# Substitutions in a nanobody against a DNA-binding response regulator

The target is a DNA-binding response regulator from Pseudomonadota: MPDTLLLIEDDLPLAALTAEFLRSENFEVAIAHRGDVAVRMIDAVRPDLLVMDVMLPGMDGFSLCREIRSSYSGRILMMTALDEDVEQLMGFHVGADDFVVKPIDPLLLVARIRALLRRDVRRPRPGRVFDHTFGRFRLDLRARRAWLDDKAVAFSAAEFDLLAIFARHAGTPINRDQLLQNLRGVEYDGLNRSIDMRVSRLRKKLANLHCPVSIRTITTQGYLFAEISGEE

The starting nanobody, numbered sequentially along its chain: QVQLQESGGGLVQAGGSLRLSCAASGSISSNVLVGWYRQAPGKQRELVAVIYKDIPVAADSVKGRFTISRDNAKNTVYLQMDSLRPEDTAVYYCNAKIILYGPRNYWGQGTQVTVSS

Computed backbone of the complex, before any changes:
Amino acid sequence: MPDTLLLIEDDLPLAALTAEFLRSENFEVAIAHRGDVAVRMIDAVRPDLLVMDVMLPGMDGFSLCREIRSSYSGRILMMTALDEDVEQLMGFHVGADDFVVKPIDPLLLVARIRALLRRDVRRPRPGRVFDHTFGRFRLDLRARRAWLDDKAVAFSAAEFDLLAIFARHAGTPINRDQLLQNLRGVEYDGLNRSIDMRVSRLRKKLANLHCPVSIRTITTQGYLFAEISGEE
Amino acid sequence: QVQLQESGGGLVQAGGSLRLSCAASGSISSNVLVGWYRQAPGKQRELVAVIYKDIPVAADSVKGRFTISRDNAKNTVYLQMDSLRPEDTAVYYCNAKIILYGPRNYWGQGTQVTVSS
């Protein structure tokens, strides 16, 4: 079954063109031209992902996202007229998963939609090659998925980005400057956070999940990500 | 068109509080994001807080200390700054962005905040 999208766009010609392209990319696409209509359609359509404009008649995209986020378990991709930190901060606050700036390359839009939809696959595909394996903890960087004992483990986009960098440098210390350089251009939160706080949060999550990896602080050299030998 | 006027800046000791005001001289529609930015000497301008309708959001760097709010009757947006630190010293700018159309930004002239240790 193809994934179902609800496209929420008040510009009728643009909505028709966008939907036609998305259907050619093997999506089922329903269209709403108003935010208030879209709220009612979500229960009927049961979309896997919402593609929504920020400015919509009836109910704008920020308000729509805020109203539905607690009851809607799918992904939310917002389209905005400007690549502005204020729009991204507001959107992530109300529960958007990603943003794209209009006008968007249709192929880039599809790539972003597919990346968001891949985050919740319950089991690995047969014959899949993992990019990194640390005992029973496995990573597929292309699909942006993590597995523990063949069960999917959820990481936020920010957590996965940091984890991917650590996995690529497993066994070799990586300092703050190298971490920051590898994170440049990644679109999440939109604000600078202390890299040490982000590392601390990831370390705690890995420990709480009983992943057989550790992030150790190595004085003067940075952080070391490595597999640990566990009895469990 | 919208003209923005900041006020409320000044000198304050660390741990103190200030409230900045951004008064708009034109009508601010519901389609406008209003934000506070700051720029310390030699640093890039950074977003501090944003409000859209009744949804306030503070940036992580000031979360828990700064609160953005608006008074629709006065056409004014406020930034309440508590537990001020010397690193909060900057020129603070009010910004209004139209989400859907038109000019990108309307900026105020800025108001200086100086936090002494």

All structures and binding outcomes here are computed predictions, not measurements.

## Tyrosine 52 to arginine, isoleucine 99 to glutamine

Binder Tyr52 hydrogen-bonds to target Asp60 and touches Phe62 and Met90, while binder Ile99 meets target Val54, Met55 and Phe62. True or false: these substitutions would cost some binding.

Result: True, predicted binding falls, and the starting design remains the current lead. No reliable pose emerges, but polar replacements probably suit this hydrophobic patch poorly.

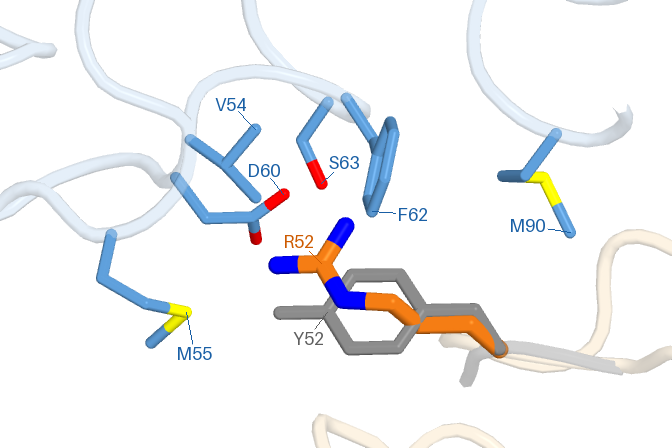
Tyrosine 52 to arginine near target Asp60 and Phe62, with the old side chain gray, the new orange and target residues blue. In every panel, a dashed line is a polar contact in that particular model; the text goes by what most predictions agree on, which may be fewer bonds.

## Lysine 53 to arginine, isoleucine 55 to leucine

Binder Lys53 forms a salt bridge with target Asp60, and binder Ile55 rests against target Arg66, Met90 and Val94. Is this candidate stronger or weaker than the current lead?

Result: Weaker, by prediction. Its placement is uncertain, leaving the cost of these conservative substitutions unexplained.

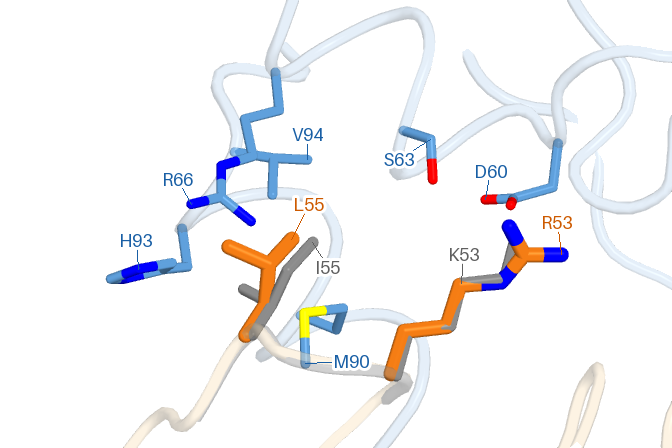
Lysine 53 to arginine and isoleucine 55 to leucine, near target Asp60 and Met90.

## Aspartate 54 to asparagine, isoleucine 99 to alanine

Binder Asp54 pairs with target Arg66, and binder Ile99 covers target Val54, Met55 and Phe62. What do these substitutions do to binding?

Result: They impair predicted binding. The new contacts are unclear, but losing either a charge or hydrophobic bulk could be responsible.

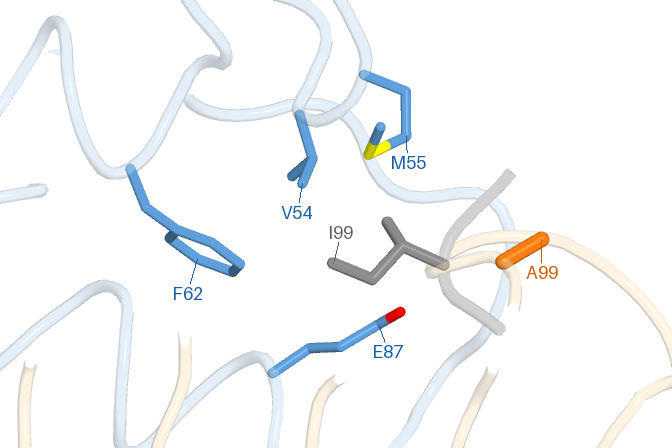
Isoleucine 99 to alanine, near target Val54, Met55 and Phe62.

## Tyrosine 52 to leucine, leucine 100 to serine

Binder Tyr52 contacts target Asp60, Phe62 and Met90, and binder Leu100 touches target Met55. Is this candidate worse than the current lead?

Result: Yes, its computed binding is worse. The pose is unsettled, though leucine's inability to replace tyrosine's hydrogen bond may contribute.

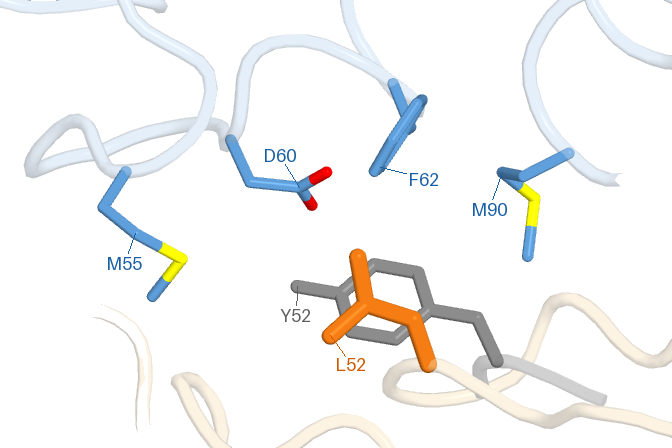
Tyrosine 52 to leucine, near target Asp60, Phe62 and Met90.

## Isoleucine 51 to leucine, lysine 97 to valine

Binder Ile51 grazes target Met90, while binder Lys97 bridges to target Glu84 and touches Val86. True or false: these substitutions would cost some binding.

Result: True, a loss is predicted. There is no dependable pose, but valine may be too short to compensate for the salt bridge it removes.

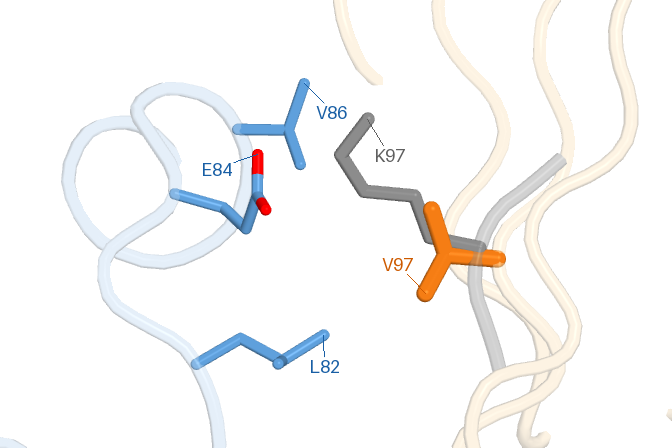
Lysine 97 to valine, near target Glu84 and Val86.

## Lysine 97 to methionine, proline 103 to arginine

Binder Lys97 engages target Glu84 and Val86, whereas binder Pro103 has no consistent partner. Is this candidate stronger or weaker than the current lead?

Result: Stronger, by prediction, and it becomes the current lead. Met97 lies against target Glu84, Val86 and Glu87. Arg103 forms a salt bridge with target Glu87, hydrogen-bonds to Thr80 and touches Met55. Together these contacts seem to outweigh the lost lysine bridge, though neither substitution can be credited alone.

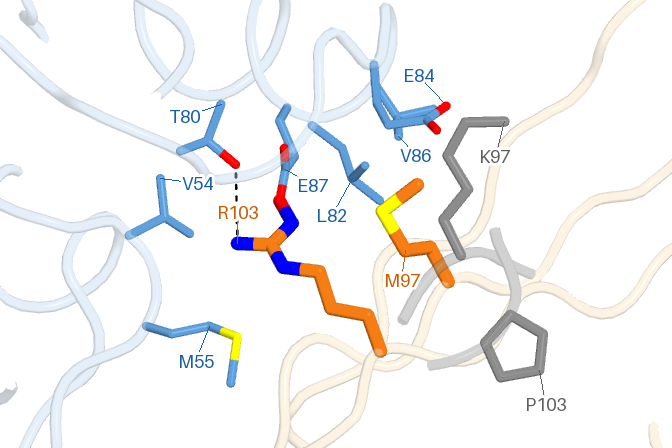
Lysine 97 to methionine and proline 103 to arginine, near target Thr80, Glu84 and Glu87.

## Leucine 33 to phenylalanine, tyrosine 52 to leucine

Binder Leu33 nestles among target Phe62, Val86, Glu87 and Met90, and binder Tyr52 hydrogen-bonds to target Asp60. What do these substitutions do to binding?

Result: They severely impair predicted binding. The nanobody cannot be placed reliably; crowding at 33 and the missing hydroxyl at 52 are plausible causes.

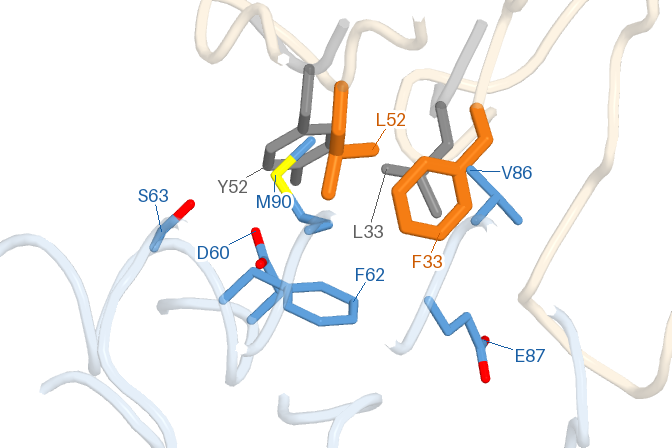
Leucine 33 to phenylalanine and tyrosine 52 to leucine, near target Phe62 and Met90.

## Leucine 33 to valine, proline 56 to leucine

Binder Leu33 touches target Phe62, Val86, Glu87 and Met90, while binder Pro56 only brushes target His93. Is this candidate worse than the current lead?

Result: Yes, predicted binding is far worse, with no trustworthy pose. Valine may underfill the space, or replacing proline may loosen the CDR2 loop.

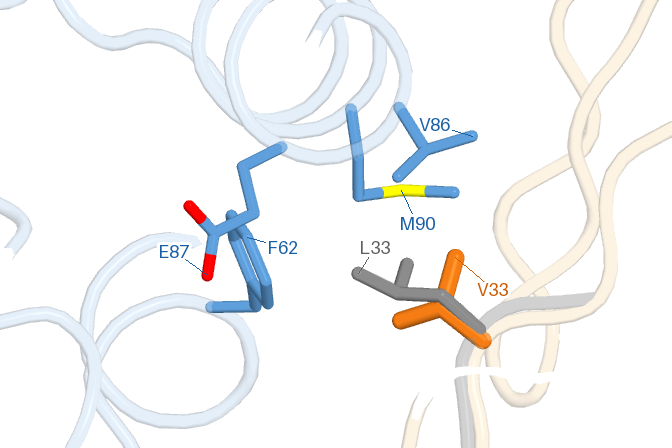
Leucine 33 to valine, near target Phe62, Val86 and Met90.

## Isoleucine 55 to methionine, isoleucine 99 to leucine

Binder Ile55 meets target Arg66, Met90 and Val94, and binder Ile99 now touches only target Phe62. True or false: these substitutions would cost some binding.

Result: False, predicted binding improves, and both are carried forward. Met55 keeps target Arg66 and Met90 but loses Val94, while Leu99 reaches target Val54, Met55 and Phe62. Leucine's branching may fit that patch better, although Met55 could also contribute.

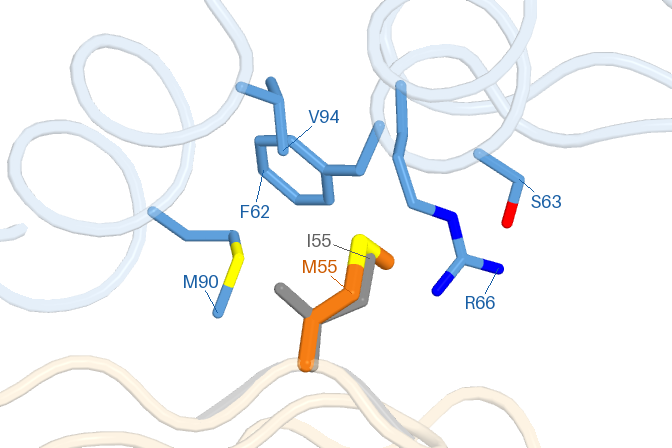
Isoleucine 55 to methionine, near target Arg66, Met90 and Val94.

## Aspartate 54 to valine, leucine 99 to proline

Binder Asp54 bridges to target Arg66, and binder Leu99 covers target Val54, Met55 and Phe62. Is this candidate stronger or weaker than the current lead?

Result: Much weaker, by prediction. Its geometry is uncertain, but the lost charge or a proline-distorted CDR3 loop could explain the drop.

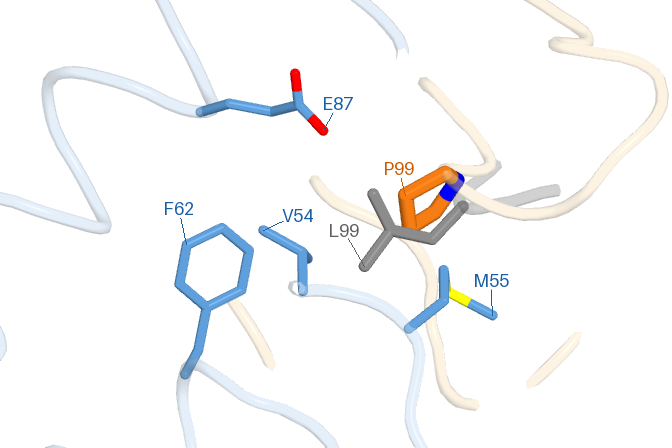
Leucine 99 to proline, near target Val54, Met55 and Phe62.

## Glycine 35 to aspartate, valine 50 to isoleucine

Binder Gly35 skims target Val86, and binder Val50 sits against target Val86, Leu89 and Met90. What do these substitutions do to binding?

Result: They greatly impair computed binding, and no clear pose emerges. Aspartate may bury a charge against hydrophobic surface, or isoleucine may overfill a snug site.

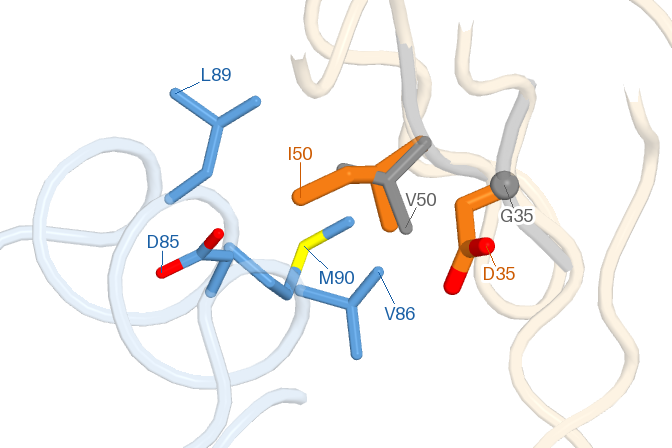
Glycine 35 to aspartate and valine 50 to isoleucine, near target Val86 and Leu89.

## Tyrosine 52 to glycine, proline 56 to leucine

Binder Tyr52 engages target Asp60, Phe62 and Met90, while binder Pro56 scarcely reaches target His93. Is this candidate worse than the current lead?

Result: Yes, it is expected to bind far worse. Its contacts cannot be assigned, but removing the ring probably leaves a cavity, and both substitutions could make CDR2 floppier.

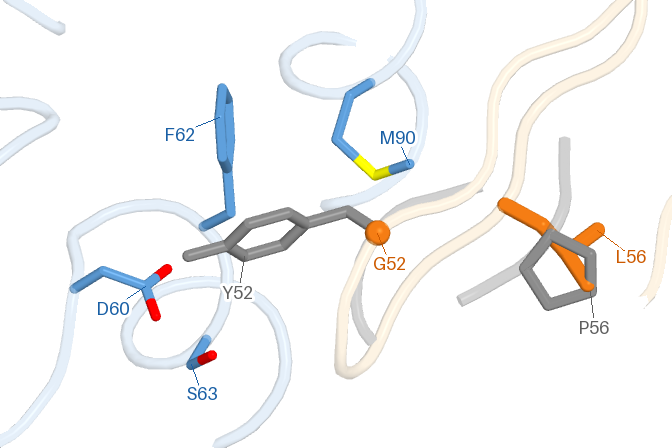
Tyrosine 52 to glycine and proline 56 to leucine, with target Asp60 and Phe62.

## Asparagine 95 to arginine, leucine 100 to serine

In the current lead, neither Asn95 nor Leu100 consistently touches the target. True or false: these substitutions would cost some binding.

Result: False, predicted binding rises greatly, making this the current lead. Arg95 forms salt bridges with target Glu84 and Asp85, while Ser100 grazes target Met55. Binder Tyr37 also regains a hydrogen bond to target Asp85, as does binder Arg103 to target Thr80. Charge pairing is the likeliest explanation, though the serine's share is unknown.

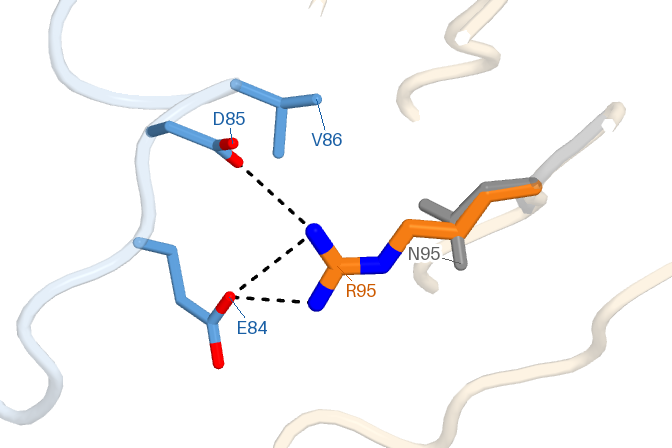
Asparagine 95 to arginine, near target Glu84 and Asp85.

## Leucine 33 to isoleucine, aspartate 54 to tyrosine

Binder Leu33 touches target Phe62, Val86 and Met90, and binder Asp54 pairs with target Arg66. Is this candidate stronger or weaker than the current lead?

Result: Far weaker, as modelled. Ile33 keeps target Phe62 and Val86 but loses Met90, Tyr54 finds no lasting partner, and binder Arg103 loses its bond to target Thr80. Poorer packing and the missing salt bridge may both matter.

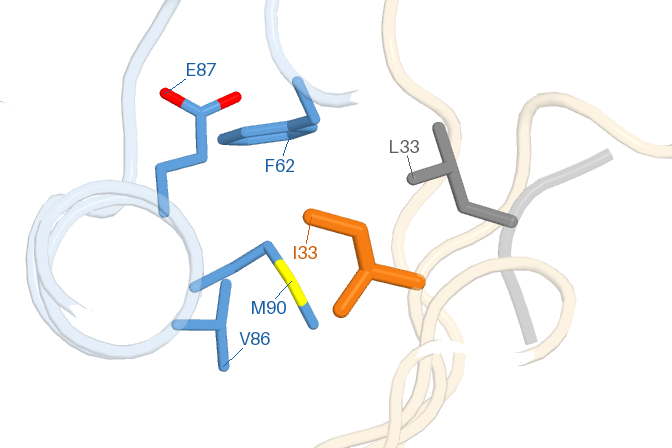
Leucine 33 to isoleucine, near target Phe62, Val86 and Met90.

## What this target wants from a binder

The best design carries Met55, Arg95, Met97, Leu99, Ser100 and Arg103: QVQLQESGGGLVQAGGSLRLSCAASGSISSNVLVGWYRQAPGKQRELVAVIYKDMPVAADSVKGRFTISRDNAKNTVYLQMDSLRPEDTAVYYCRAMILSYGRRNYWGQGTQVTVSS

It is predicted to bind far better than the starting nanobody, with moderate confidence in its interface.

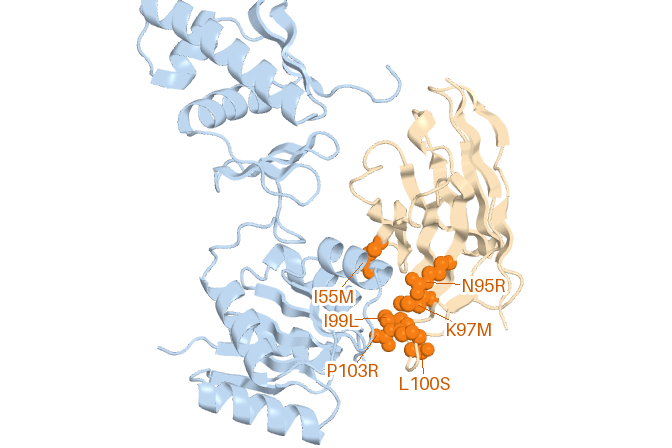
The final complex, with the target pale blue, the binder pale orange and substituted side chains as orange spheres.

The predictions favor a closely fitted hydrophobic center. Binder Leu33, Leu47, Val50, Met55, Val57 and Met97 cover the target helix bearing Val86, Leu89 and Met90, while binder Leu99 covers target Val54, Met55 and Phe62. Binder Tyr37 and Tyr52 combine packing with hydrogen bonds to target Asp85 and Asp60, respectively.

Around that center, they favor complementary charges: binder Arg95 for target Glu84 and Asp85, binder Arg103 for target Glu87, binder Lys53 for target Asp60, and binder Asp54 for target Arg66.

They disfavor candidates that replace Leu33, Tyr52 or Asp54, put glutamine, alanine or proline at 99, or add charge and bulk at 35 and 50. Because the substitutions come in pairs, each single-position lesson remains an inference.